User: What surface does this antibody Fv cover on its target, a phage head-tail connector protein from the Bacillus subtilis group?

Target: MQSLVNVKTLIPIKKDDVSKDDILILLIKRAEETVLGYCNLDELKPGMLSIVEDIAIIYYRNRRVQNLKGQTKGSLSETYRDDLPPTIYKRLNRFRRLKMA

Starting design: VH: EVQLVESGGGLVQPGGSLKLSCAASGFTFSDYYMNWVRQAPGKGLEWVARIDTKAYNYDTYYADSVKDRFTISRDDSKNTAYLQMNNLKTEDTAVYYCARTSPFELGPFRYWGQGTLVTVSS VL: QTVVTQEPSLTVSPGGTVTLTCGSSTGAITAADTINWVQQKPGQAPRGLIGSISHKFSGTPARFSGSLLGGKAALTLSGVQPEDEAEYYCLLSGYYYQVFGGGTKLTVL

Computed backbone of the complex, before any changes:
Amino acid sequence: MQSLVNVKTLIPIKKDDVSKDDILILLIKRAEETVLGYCNLDELKPGMLSIVEDIAIIYYRNRRVQNLKGQTKGSLSETYRDDLPPTIYKRLNRFRRLKMA
Amino acid sequence: EVQLVESGGGLVQPGGSLKLSCAASGFTFSDYYMNWVRQAPGKGLEWVARIDTKAYNYDTYYADSVKDRFTISRDDSKNTAYLQMNNLKTEDTAVYYCARTSPFELGPFRYWGQGTLVTVSS
Amino acid sequence: QTVVTQEPSLTVSPGGTVTLTCGSSTGAITAADTINWVQQKPGQAPRGLIGSISHKFSGTPARFSGSLLGGKAALTLSGVQPEDEAEYYCLLSGYYYQVFGGGTKLTVL
């Protein structure tokens, strides 16, 4: 819920314009899943909130570009993983837990 | 490990007041929202209140059934959340649990306390 | 006022499969909704099992899975164990509110 307010402010979308809320919530959830998977964590850390929000905004803007081109997209999570800037991964690395056998 | 321990329950007459405490440990308390959830004997869970973090101005939210009678608060220096209950009614009789949540969509209501019993009886 | 509806009780044999459902009075539940599943064993405090429809917490046994089914949230137990006998609550999180379902009492016979 708070990430929805923050993401709308940063895009921007007016606070009382709820027309995009459902898709933004979905993209925030997918951003959270991306961070958990990349960092090999089962719980998000408070310092990750702005990173999650930035990823959700990237997903939102990329989705708008694809819709304008009229393309039908496949799996959304696969597409977004390929589109993230290197600087996002650099910010995540301090939280990343290594997998050990 | 994340721990939440409620206290302050007891027997009180209708119209009385009680203040519950939820002591937290094993995590950075100031980074998490705190919630109260209650369970009347033999009944289901009912959300009661939430208080946000300092970053979100300590905003508070209440179920309609307790609005204007209950006040949620927190003291980040003591790692403790509180529920001030005023003008208690017999239907407020329940076990009161605290649970932490966060601004993230994944993982809310994972960790709960053991509960404290409030009995409102004449 | 939003009402969240669950089956009041279900029975399953050990090793069987059961699906609990969670519906909303405001309409079909979609992937944009925030639905959590909470387990409460007899005489114990609740614990979270599933965050946001299908996200399992690390302590949640593999036999539990969350999904959407026909406009409802669903919790499926495959290979049910006797210790799964409990009350299961779904929680729908709204903008300013949290609404628990009435709970499903799962009996393992």
């Amino acid at each position: 819920m708070q990430s929805l307010v923050n993401v709308k402010t940063l895009i921007p979308i007016k606070k009382d314009d709820v027309s995009k809320d459902d898709i933004l919530i979905l993209l925030i959830k997918r951003a959270e899943e991306t961070v958990l998977g990349y960092c090999n964590l089962d719980e998000l850390k408070p310092g990750m909130l702005s990173i999650v929000e930035d990823i959700a905004i990237i997903y939102y803007r990329n989705r708008r570009v694809q819709n304008l081109k009229g393309q039908t997209k496949g799996s959304l999570s696969e597409t977004y993983r390929d589109d993230l800037p290197p600087t996002i991964y650099k910010r995540l690395n301090r939280f990343r837990r290594l997998k050990m056998a | 490990e994340v721990q939440l321990v409620e206290s302050g329950g007891g027997l009180v007459q209708p119209g009385g007041s009680l203040k519950l405490s939820c002591a937290a440990s094993g995590f950075t308390f100031s980074d998490y929202y705190m919630n109260w959830v209650r369970q009347a004997p033999g009944k289901g869970l009912e959300w009661v209140a939430r208080i946000d973090t300092k970053a979100y101005n300590y905003d508070t939210y209440y179920a309609d059934s307790v609005k204007d009678r209950f006040t949620i608060s927190r003291d980040d220096s003591k790692n403790t959340a509180y529920l001030q209950m005023n003008n208690l009614k017999t239907e407020d009789t329940a076990v009161y649990y605290c649970a932490r949540t966060s601004p993230f969509e994944l993982g809310p209501f994972r960790y709960w306390g053991q509960g404290t019993l409030v009995t409102v009886s004449s | 006022q939003t009402v969240v509806t669950q089956e009041p009780s279900l029975t399953v044999s050990p090793g069987g499969t059961v699906t609990l459902t969670c519906g909303s009075s405001t309409g079909a539940i979609t992937a944009a909704d925030t639905i959590n599943w909470v387990q409460q064993k007899p005489g114990q405090a609740p614990r979270g099992l599933i965050g946001s429809i299908s996200h399992k917490f690390s302590g949640t046994p593999a036999r539990f899975s969350g999904s959407l089914l026909g406009g409802k949230a669903a919790l499926t137990l495959s290979g049910v164990q006797p210790e799964d006998e409990a009350e299961y609550y779904c929680l729908l999180s709204g903008y300013y509110y949290q609404v628990f379902g009435g709970g499903t009492k799962l009996t393992v016979l």

Model: It covers a largely helical surface with both charged and nonpolar side chains, together with the target's N-terminus and the loop from D42 to K45. Numbering runs sequentially along each chain. Binder residues are marked heavy or light, and the others belong to the target. Every structure and every effect on binding described here is computed rather than measured.

User: The first step is heavy P103→N, in CDR-H3. How does it fare?

Model: It ranks far lower than the starting design. The proline rests against target L49, whereas the asparagine variant cannot be placed reliably. The ring probably supplies both a nonpolar contact and a useful constraint on the loop, and proline stays.

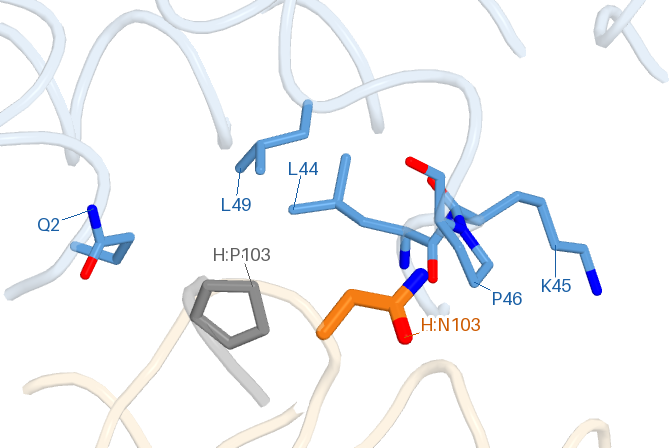
Heavy P103→N is overlaid on the earlier pose, with the old side chain gray, the new one orange, and target Q2, L44, K45, P46 and L49 blue. Dashes in these pictures mark polar contacts in a single prediction; the discussion ignores those that don't recur across predictions.

User: What about heavy F104→Y, next door?

Model: Predicted affinity is lower, so phenylalanine remains. It nestles among target E32, L44, K45, P46, M48, L49 and V52, while tyrosine yields no dependable binding geometry. This mostly nonpolar pocket may have trouble accommodating an added hydroxyl.

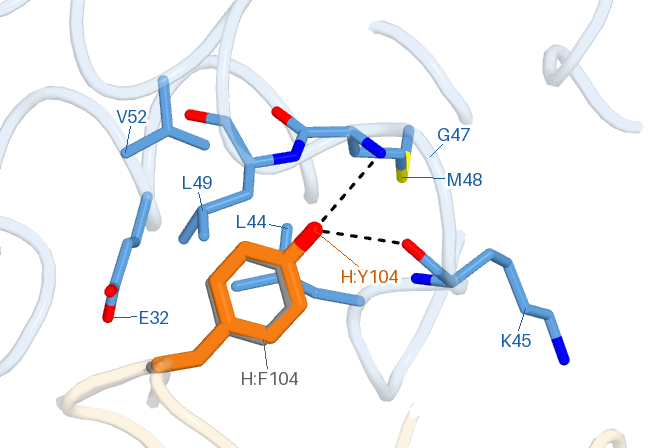
Heavy F104→Y is shown with target residues including L44, M48, L49 and V52.

User: And heavy Y56→L, in CDR-H2?

Model: It ranks about the same, and tyrosine is retained. Either side chain lies against target Q2, suggesting that this contact needs no aromatic ring. Heavy E105 also gains packing against M1, without evident benefit.

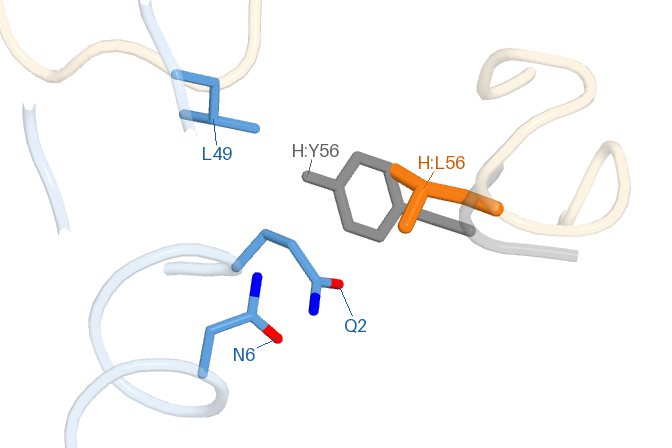
Heavy Y56→L appears beside target Q2, N6 and L49.

User: Back in CDR-H3, what does heavy E105→L do?

Model: Predicted affinity is higher, making this the running best. Glutamate hydrogen-bonds to the backbone of target M1 and lies against K29 and E32. Leucine gives up that bond but adds packing against M1 and I28, keeping the other contacts and the backbone hydrogen bond to E32. The gain plausibly comes from covering nonpolar surface and removing a negative charge beside E32.

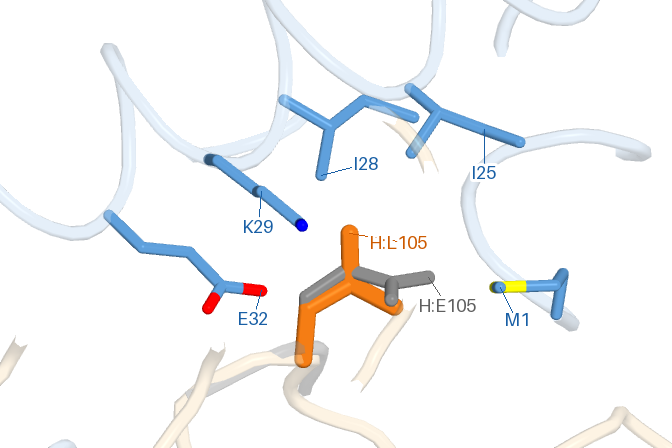
Heavy E105→L is shown among target M1, I25, I28, K29 and E32.

User: From there, how does heavy L105→P compare?

Model: It ranks far lower, and leucine stays. No trustworthy arrangement emerges to replace leucine's contacts. Proline restricts the backbone and lacks an amide hydrogen, so it may disrupt the backbone bond to target E32.

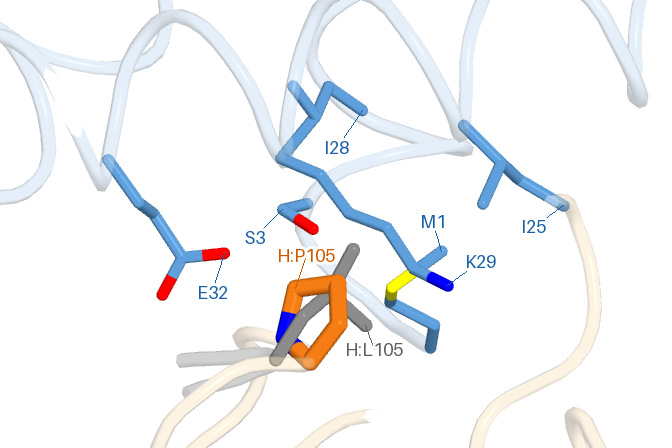
Heavy L105→P appears with target M1, S3, I25, I28, K29 and E32.

User: The next step is heavy L106→N. What happens?

Model: Predicted affinity is lower, so the mutation is dropped. Asparagine keeps the backbone bond to target E32 and adds another hydrogen bond to it, but loses leucine's packing against E32 and E33. Elsewhere, light H55 gains contact with D42, and light S52 loses its bond to K29. The new contacts apparently do not repay those losses.

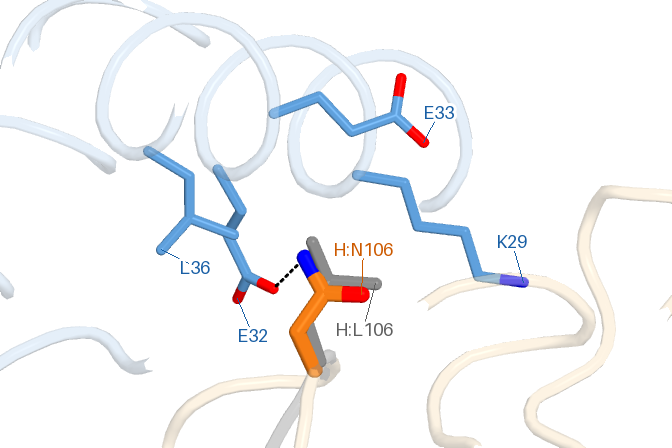
Heavy L106→N is drawn with target K29, E32, E33 and L36.

User: How about heavy F104→S?

Model: This ranks lower than the running best and is set aside. Serine hydrogen-bonds to target E32, but of phenylalanine's broad packing only the L44 contact survives. Heavy L105 also loses its packing against E32. Such a small side chain probably leaves much of the pocket empty.

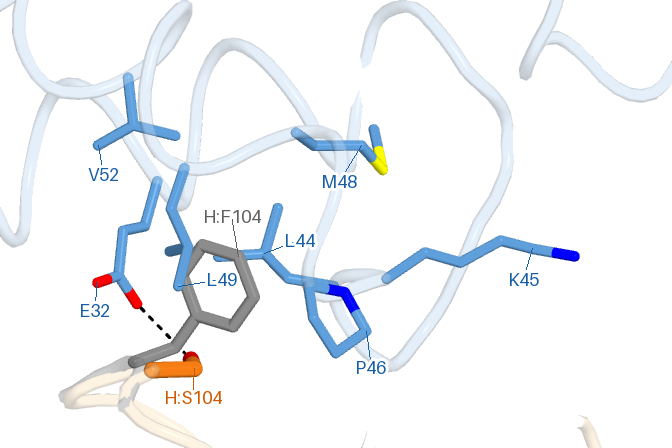
Heavy F104→S is shown with target E32, L44, K45, P46, M48, L49 and V52.

User: And heavy F104→L?

Model: Predicted affinity is far lower, and phenylalanine stays. Its pocket contacts give way to an uncertain placement, which suggests that nonpolar character alone is insufficient and the ring's shape matters. The contacts do not explain why leucine fares worse than serine.

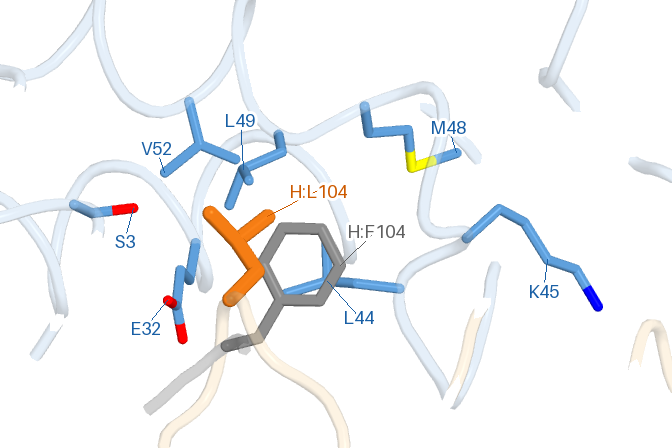
Heavy F104→L is overlaid on the earlier pose, near target residues including L44, M48, L49 and V52.

User: What comes of heavy L105→N?

Model: The variant ranks far lower and is discarded. Leucine lies against target M1, I28, K29 and E32, whereas asparagine gives no reliable pose. The two are similar in size, so polarity is the likely difficulty.

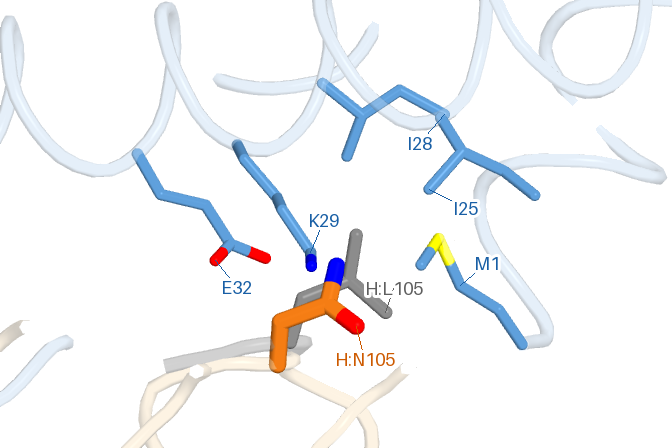
Heavy L105→N appears among target M1, I25, I28, K29 and E32.

User: What about heavy L105→W?

Model: It ranks lower, leaving leucine in place. Tryptophan keeps the same contacts, including the backbone bond to target E32, and also reaches I25. Those contacts do not account for the drop, though the bulky ring may fit less comfortably.

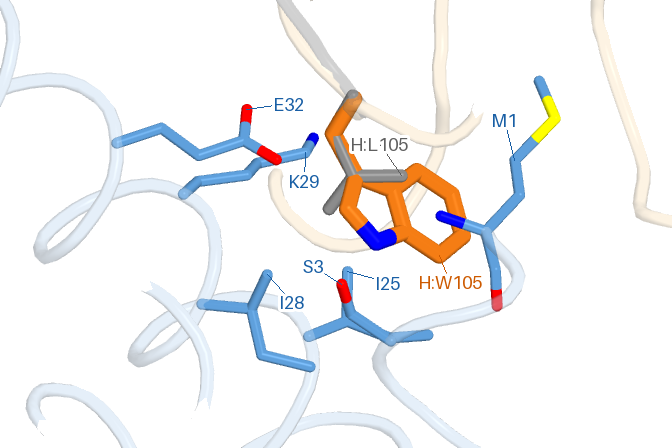
Heavy L105→W is drawn with target M1, S3, I25, I28, K29 and E32.

User: How does light S52→W, in CDR-L2, turn out?

Model: Predicted affinity is far lower, so serine is kept. Its hydrogen bond to target K29 is exchanged for packing against I25 and K29. The lysine's charged tip probably favors a small polar partner, and tryptophan may also crowd the site.

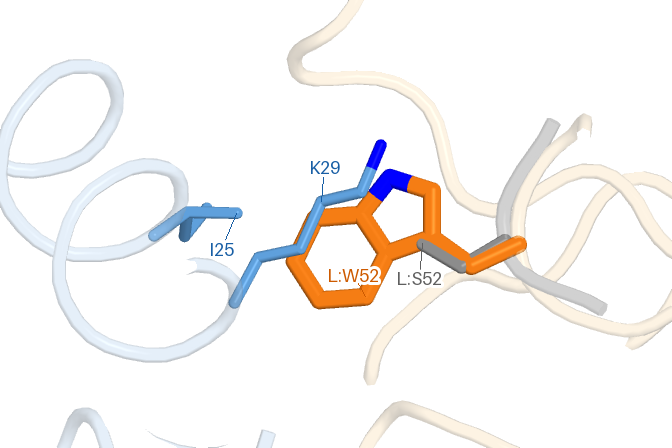
Light S52→W is shown beside target I25 and K29.

User: And light T34→I, in CDR-L1?

Model: This step ranks higher and joins heavy L105 in the running best. Threonine only grazes target M1 and K29, and isoleucine brushes these and I25. A more nonpolar side chain may suit the neighborhood of M1 and I25, though such faint contacts make that tentative.

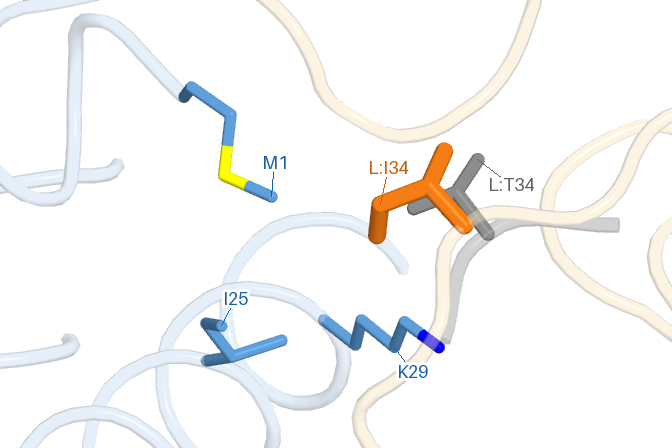
Light T34→I appears with target M1, I25 and K29.

User: What does heavy S30→G do in CDR-H1?

Model: Predicted affinity is essentially unchanged, and the mutation is not carried forward. Neither residue makes lasting contact with the target, which is consistent with a neutral result.

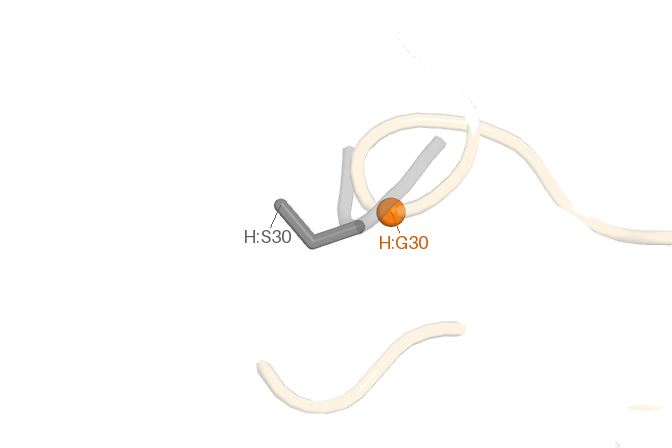
Heavy S30→G is shown with no target residue near enough to draw.

User: How about heavy Y111→K, in CDR-H3?

Model: It ranks lower, so tyrosine stays. Tyrosine just skims target E43, and lysine forms no persistent contact despite its complementary charge. So small a contact change explains little, but the ring might help support the loop.

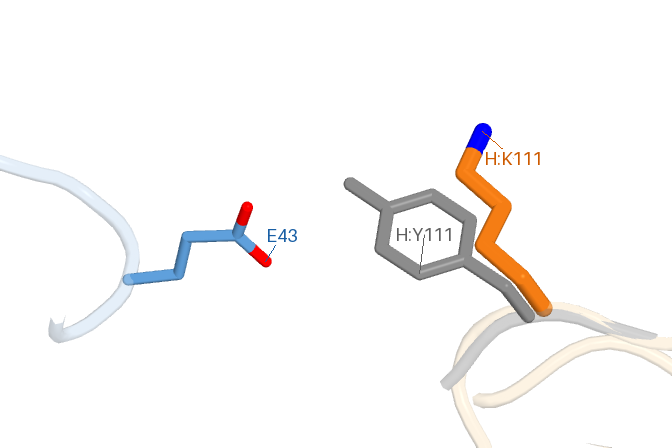
Heavy Y111→K is drawn with target E43.

User: In the same loop, what follows from heavy G107→N?

Model: Predicted affinity is higher, and the mutation enters the running best. Neither residue engages the target steadily, but other contacts shift. Heavy L105 gains packing against target I25, heavy L106 reaches L44, and light S58 adds a backbone hydrogen bond to D42. Meanwhile, heavy F104 loses packing against E32, and heavy L105 against K29 and E32. Replacing a flexible glycine may settle the loop into a more favorable shape.

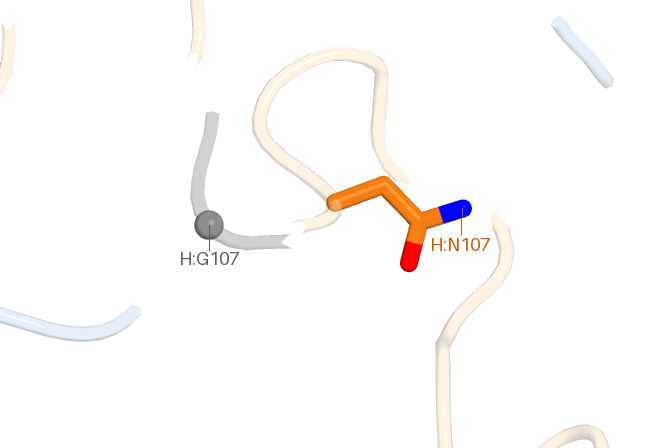
Heavy G107→N appears with no target residue close enough to include.

User: And light I53→T, in CDR-L2?

Model: It ranks about level with the running best, which keeps isoleucine. Both side chains make only glancing contact with target K29, so the added hydroxyl seems to matter little.

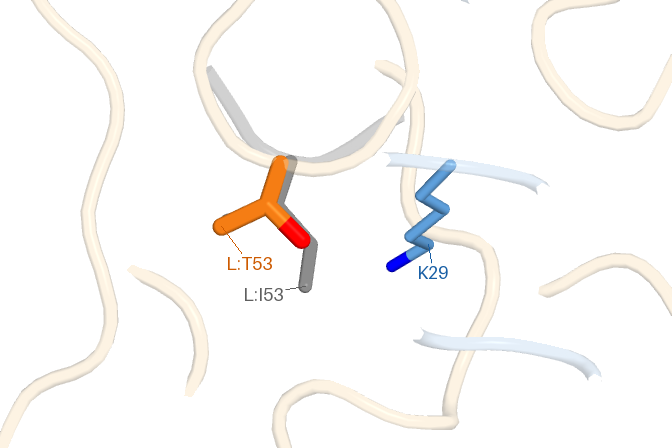
Light I53→T is shown beside target K29.

User: Which design is best overall, and what does this target want from a binder?

Model: The best combines heavy E105→L, heavy G107→N and light T34→I. It ranks far higher than the start, and its interface is predicted with confidence.

Its sequence is: VH: EVQLVESGGGLVQPGGSLKLSCAASGFTFSDYYMNWVRQAPGKGLEWVARIDTKAYNYDTYYADSVKDRFTISRDDSKNTAYLQMNNLKTEDTAVYYCARTSPFLLNPFRYWGQGTLVTVSS VL: QTVVTQEPSLTVSPGGTVTLTCGSSTGAITAADIINWVQQKPGQAPRGLIGSISHKFSGTPARFSGSLLGGKAALTLSGVQPEDEAEYYCLLSGYYYQVFGGGTKLTVL

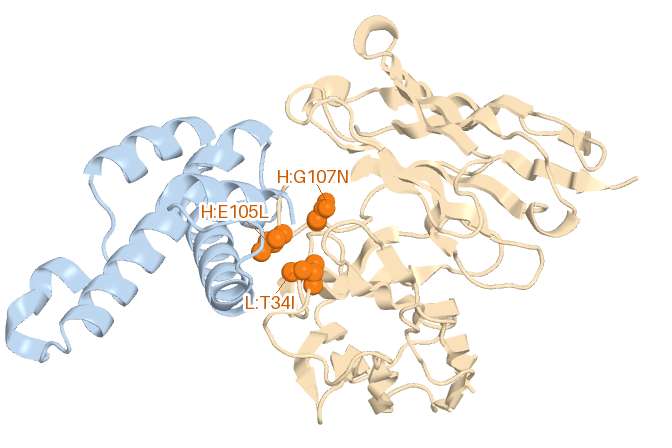
The whole final complex shows the target in pale blue, the binder in pale orange, and side chains that differ from the start as orange spheres.

The predictions favor a nonpolar center built from CDR-H3. Heavy P103 rests against target Q2 and L49, and heavy F104 fills the pocket around L44, M48, L49 and V52. Heavy L105 covers M1, I25 and I28, heavy L106 meets L44, and both leucines hydrogen-bond to E32 through their backbones. Light I34 adds contact with M1, while asparagine at heavy 107 appears to help indirectly.

Around that center, the favored design offers polar partners to the target's charges. Heavy R100 forms a salt bridge with E43, and heavy R110 with D42 and E43. Light S58 hydrogen-bonds to D42, and the backbones of light A31 and D33 to K29, although no step tests these positions.

The predictions disfavor asparagine at heavy 103, 105 or 106, and tyrosine, serine or leucine in place of heavy F104. They also argue against proline at heavy 105, tryptophan there or at light 52, and lysine at heavy 111. Predicted affinity appears to depend more on how well a side chain fits than on how much of the target it touches.